A tryptophan, the second of an adjacent pair, sat on a helix of the anti-sigma factor antagonist from Planosporangium, in a site that mixed greasy side chains with charged ones. A 78-residue minibinder was modelled against it. All structures and outcomes here were predicted by computer, and none was measured.

Target: MQVVVVPTGADSVQLAVIGEVDCITSPRLKARLWWALAEFDPRELVVDLSGVSFLDSTGRGALLYGWRIAQRHNCQLTVADPQPRVLAMLRIAGVAAHLGLDAAHS

Starting binder: MSRRERERKERRRAVFERVLDAVGEELERLARRDGRAAEALDGFLRFAVELYLLLVENPEGPERPIEERGAEVLRELA

Predicted structure:
Amino acid sequence: MQVVVVPTGADSVQLAVIGEVDCITSPRLKARLWWALAEFDPRELVVDLSGVSFLDSTGRGALLYGWRIAQRHNCQLTVADPQPRVLAMLRIAGVAAHLGLDAAHS
Amino acid sequence: MSRRERERKERRRAVFERVLDAVGEELERLARRDGRAAEALDGFLRFAVELYLLLVENPEGPERPIEERGAEVLRELA
């Protein structure tokens, strides 16, 4: 699993994830999310999942972990471009709505 | 903050990212061989980020010795 963090504006950061997010790689995703939020202190953090071929419940937990930290930092964390299987995993227990994926769901 | 200070911060950031990923990938490879390693991996990576952020905020050193904070994190992992 690869993680690339790039500032995209004065108050925005993109975090791209490439590969598989499972119980072995999820800890590094959590660490990189926390680091990016603390280091850059952005108002927006976009997690680009277009390169993610697999994500399990521990990966979902890692994204929720990042989302909770983002809220404490007054940062909007959203997910972009999940593949269909990954999107289905993120919809479990309404998690996708927290990540900005099911905005029509109210 | 001066231009020179910004450049040092950017270099420090880039070095930390490379080290975190290189060490993390190696530990992940080892953890696939030993299924008990995932929780230890999580604690180590959290400690590494915490240490980085502490040293960035306190360039002269933390108020408490790094050894004490490291010991606290390791106890939380146990």

The binder's first helix ran past the target's W35, R32, R28 and I24, while its second covered P27, A31, W34 and W35. Each variant was made from the reference, the best design up to that point, and compared with it.

## A22E

The binder's A22, in the first helix, had no lasting target contact. Swapping it for glutamate left the design about as likely to bind, by the model. E22 made no stable contact either, and the starting design remained the reference.

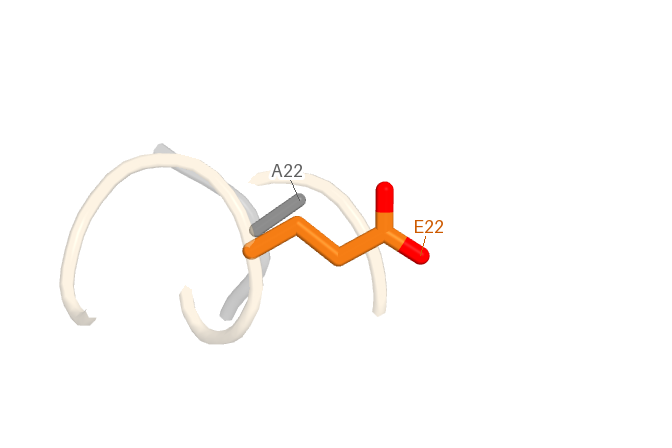
A22E, with no target residue near enough to draw; close-ups show old side chains in gray, new ones in orange and target residues in blue. Throughout, dashed lines are the polar contacts of just the one model drawn; the text counts only contacts that most of the models share.

## E25P

E25P replaced a first-helix glutamate that hydrogen-bonded to the target's Q2 and formed a salt bridge with its R28. The model judged this variant far less likely to bind and could not place it reliably. Proline removes both the charge and a backbone hydrogen-bond donor, so it probably disturbed the helix too. It was dropped.

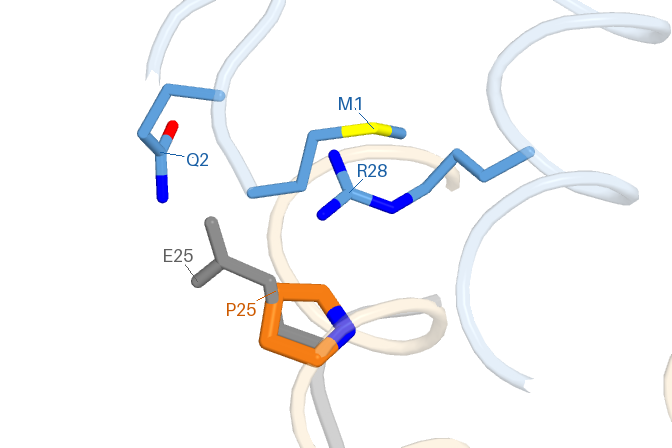
E25P beside the target's M1, Q2 and R28.

## L45A

In the second helix, L45 rested against the target's P27 and R28. With L45A, the predicted chance of binding hardly moved. Alanine only grazed P27, R28 and A31, while the binder's L41 reached the target's I24. The leucine apparently contributed little, or the new contact compensated. The reference stood.

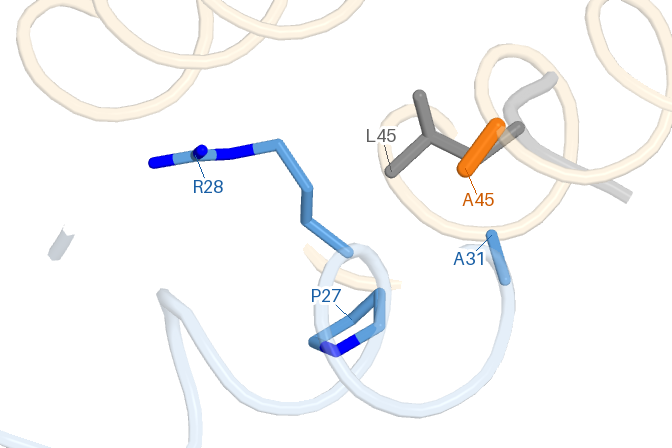
L45A with the target's P27, R28 and A31.

## E17R

The first helix's E17 lay against the target's R32 and W35, pairing its charge with R32. E17R made binding far less likely, by the model, and was discarded. No dependable pose emerged, plausibly because a positive side chain now faced the target's arginine.

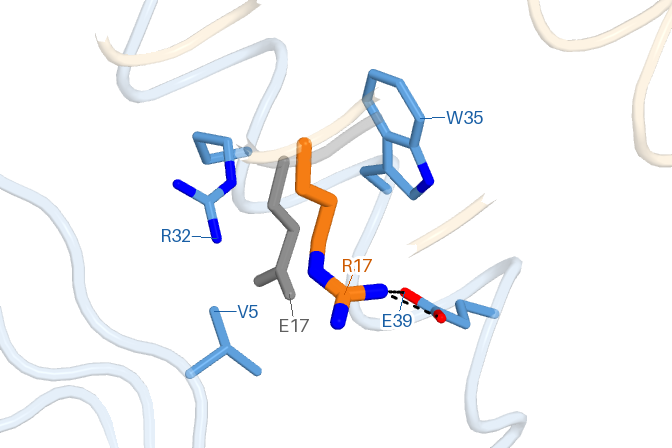
E17R among the target's V5, R32, W35 and E39.

## R13K and A38G

R13K changed a first-helix arginine that lay across the target's W35, E39 and F40 and salt-bridged to E39. A38G changed a second-helix alanine that brushed the target's I24. The pair was predicted to be far less likely to bind, with an uncertain pose, and was not kept. Lysine lacks arginine's flat tip for stacking on rings, and glycine loosens helices, so either could have contributed.

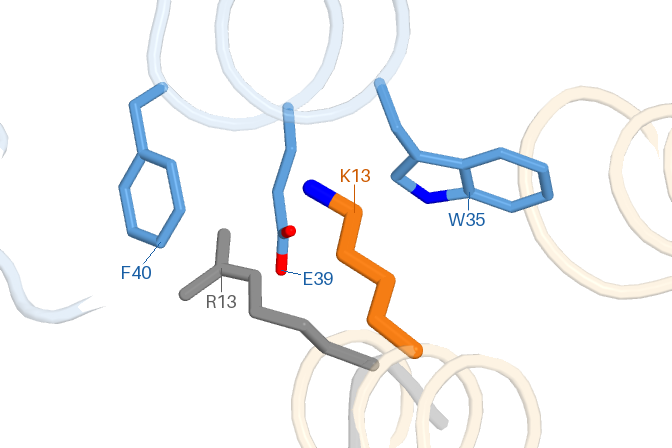
R13K near the target's W35, E39 and F40.

## L45Y

L45Y put tyrosine in place of the leucine touching the target's P27 and R28. By the model, this design was far more likely to bind, and it became the reference. Y45 packed against P27, R28 and also A31. Elsewhere, the binder's R12 gained a salt bridge to the target's E39, and its E25 lost the one to R28. Since alanine had done about as well as leucine, the benefit probably came from a broad ring covering surface that neither smaller residue filled.

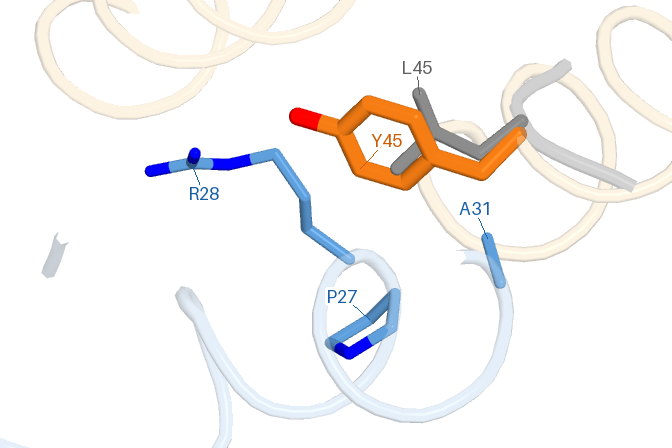
L45Y against the target's P27, R28 and A31.

## E25D and E39R

The binder's E25 now only skimmed the target's M1, Q2 and R28, and its own E39, in the second helix, had no regular partner on the target. E25D with E39R was more likely to bind, by the model, and both swaps joined Y45 in the reference. D25 restored the salt bridge to R28, Y45 hydrogen-bonded to that same arginine, and L41 packed against the target's I24. R39 stayed out of contact. The shorter acid may have positioned R28 better, but neither swap was tested alone.

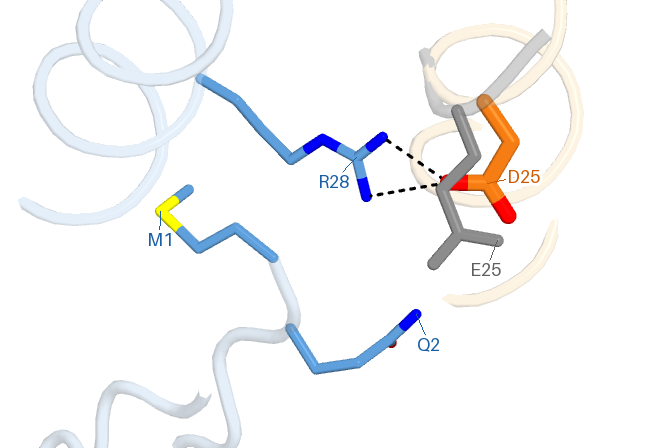
E25D next to the target's M1, Q2 and R28.

## E17N and G61E

E17N neutralized the glutamate that met the target's R32 and W35, while G61E altered a binder loop residue with no consistent target contact. The predicted likelihood of binding fell, so neither was retained. N17 hydrogen-bonded to R32 but lacked the salt bridge and the W35 packing, and E61 found no partner. Those losses offered a plausible cause, though replacing a flexible loop glycine might also have mattered.

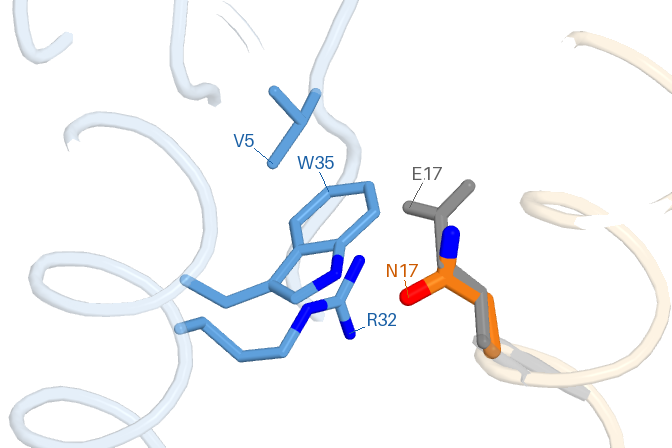
E17N with the target's V5, R32 and W35.

## L20F and D42E

The first helix's L20 leaned on the target's R32, and the second helix's D42 paired with its K30. Enlarging both, through L20F and D42E, gave a variant the model found less likely to bind. F20 touched R28 and R32, E42 kept the K30 bridge and reached P27, and the binder's D21 gained a backbone hydrogen bond with R28. However, the Y45–R28 hydrogen bond and the L41–I24 packing disappeared. The added bulk may have shifted the fit around R28, and the reference stayed unchanged.

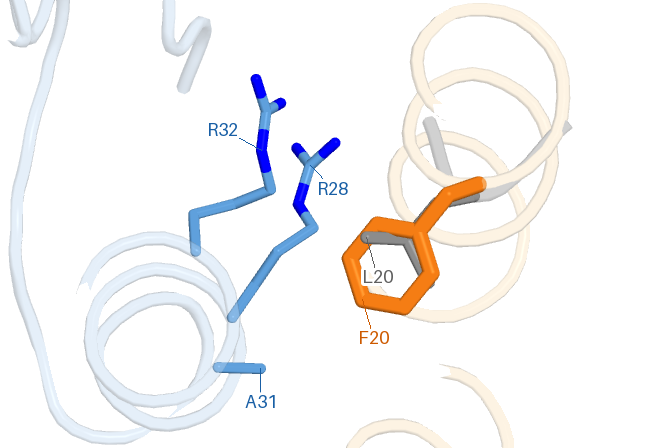
L20F near the target's R28, A31 and R32.

## E17N and N58D

E17N again replaced the acid contacting the target's R32 and W35, this time alongside N58D, at a binder loop position without steady target contact. This combination was less likely to bind, by the model, and was set aside. N17 packed against R32 and hydrogen-bonded to it, while D58 had no partner. The missing salt bridge was again a suspect, but the loop swap confounded the comparison.

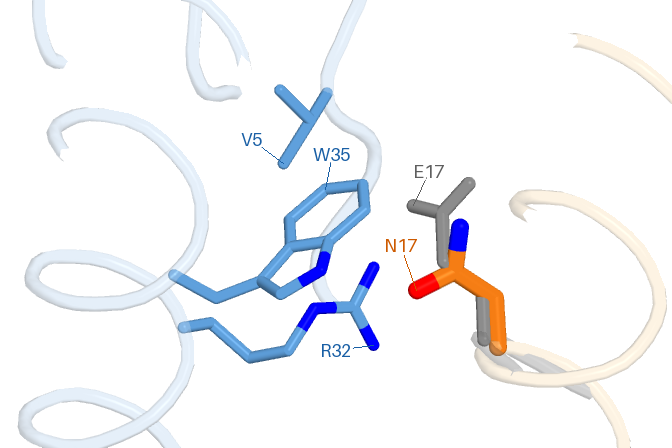
E17N beside the target's V5, R32 and W35.

## D21G and R32A

Both swaps fell in the first helix. D21 had formed salt bridges with the target's R28 and R32, and the binder's own R32 had paired with the target's D22 and rested on I24. With D21G and R32A, the model considered binding far less likely and settled on no trustworthy pose. Losing those charge pairs while putting glycine in a helix could explain it, though the blame could not be divided. Both were left behind.

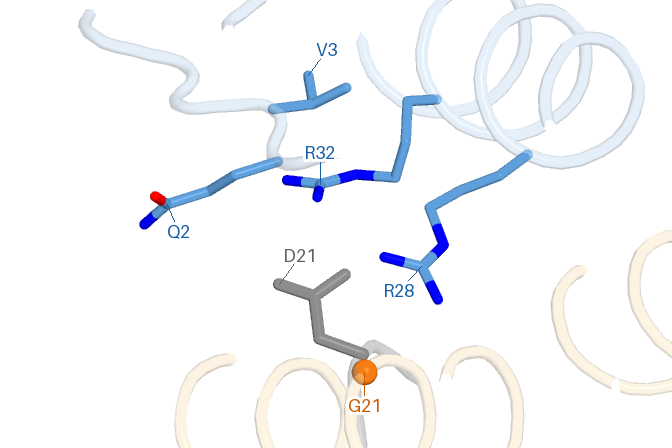
D21G with the target's Q2, V3, R28 and R32.

## N58D

Here N58D stood alone, changing the loop asparagine that had no lasting target contact. Binding became less likely, by the model, and the swap was rejected. D58 also stayed clear of the target, so contacts gave no explanation. This swap might therefore have accounted for the earlier decline when paired with E17N.

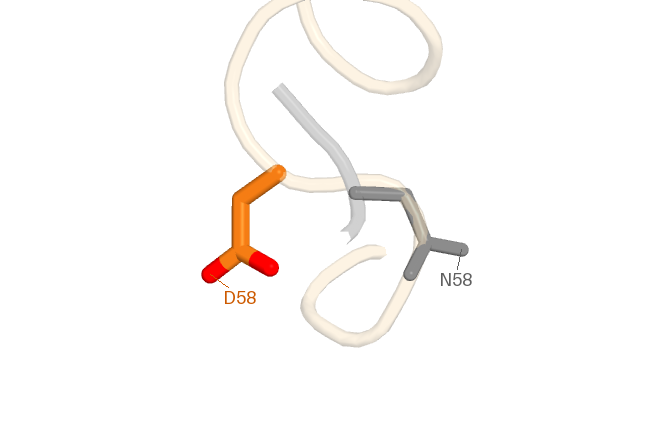
N58D, with no target residue close enough to show.

## A14E

A14E added a charge at a first-helix position that did not regularly touch the target. The model saw essentially the same chance of binding. Like E22, the new glutamate found no partner, and the reference kept its alanine.

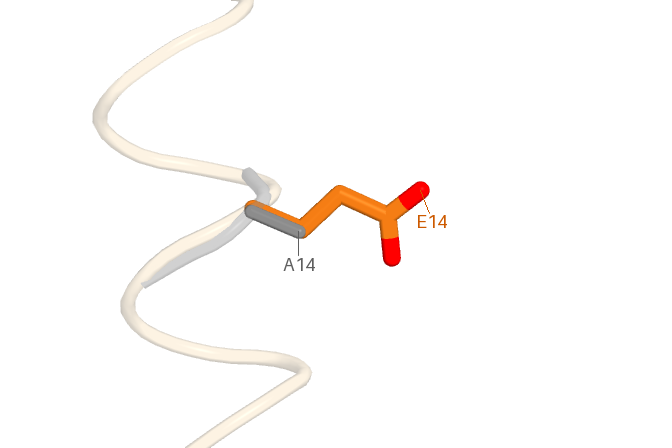
A14E, with no target residue in drawing range.

## A38G

A38G, now by itself, removed the binder's methyl group that grazed the target's I24. The variant was predicted to be less likely to bind and was not adopted. G38 had no stable contact and may have weakened the second helix. The drop was smaller than with R13K included, hinting that R13 mattered too, although the reference had changed in between.

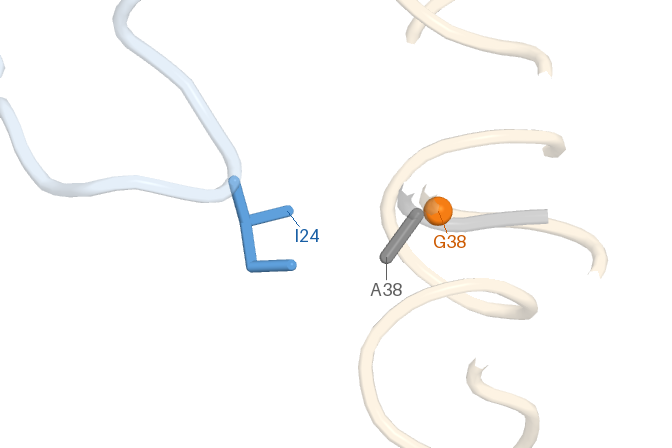
A38G beside the target's I24.

## L30I and N58D

Neither the first helix's L30 nor the loop's N58 held a steady target contact. L30I with N58D came out about as likely to bind as the reference, by the model, and did not replace it. Both new residues remained off the interface. Isoleucine may have offset the cost of N58D, but the contacts did not show how.

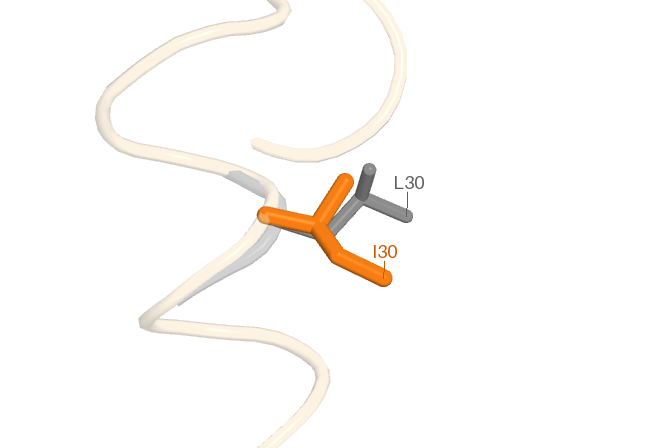
L30I, with no target residue near enough to appear.

## R46Q

R46, in the second helix, lay against the target's W34. After R46Q, the modelled likelihood of binding was roughly unchanged. Q46 kept that packing and hydrogen-bonded to the target's Y65, while the binder's E50 lost touch with W34. Gain and loss may have cancelled, and the reference kept arginine.

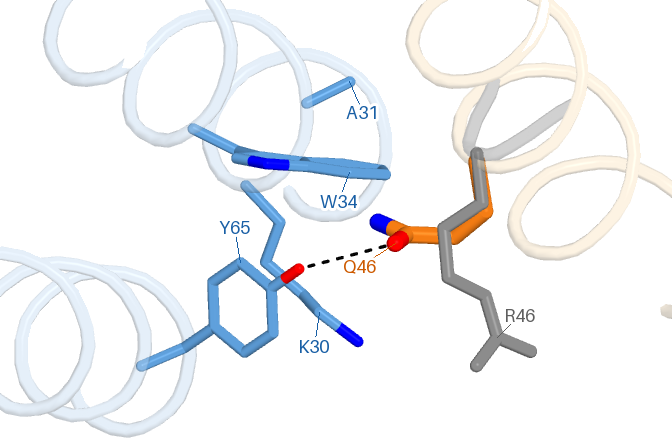
R46Q among the target's K30, A31, W34 and Y65.

## What the predictions favored

The best design carried L45Y, E25D and E39R. By the model, it was far more likely to bind than the start, and its interface was predicted with confidence.

Final binder: MSRRERERKERRRAVFERVLDAVGDELERLARRDGRAARALDGFYRFAVELYLLLVENPEGPERPIEERGAEVLRELA

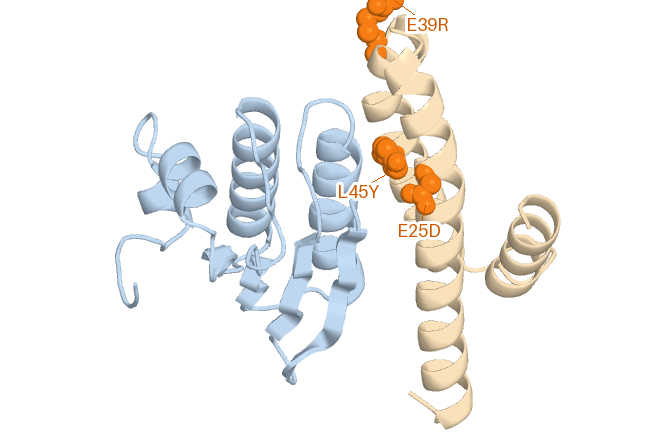
The final complex, with the target in pale blue, the binder in pale orange and side chains differing from the start as orange spheres.

Most clearly, the predictions favored tyrosine at binder position 45, covering the target's P27, R28 and A31. They also favored an acidic first-helix face, with E17, D21, D25 and E28 meeting the target's R28 and R32. Further charge pairs joined the binder's R13, R32 and D42 to the target's E39, D22 and K30, respectively.

In the modelled complex, the binder's F16, V49, Y52 and L53 supplied hydrophobic cover for the target's W34 and W35, and its A31 and L41 did so for I24, though none of these was varied.

The predictions argued against a positive charge at binder position 17, proline at 25, glycine at 38 and, less consistently, aspartate at 58. They also disfavored enlarging positions 20 and 42 together, or stripping the side chains from 21 and 32 together.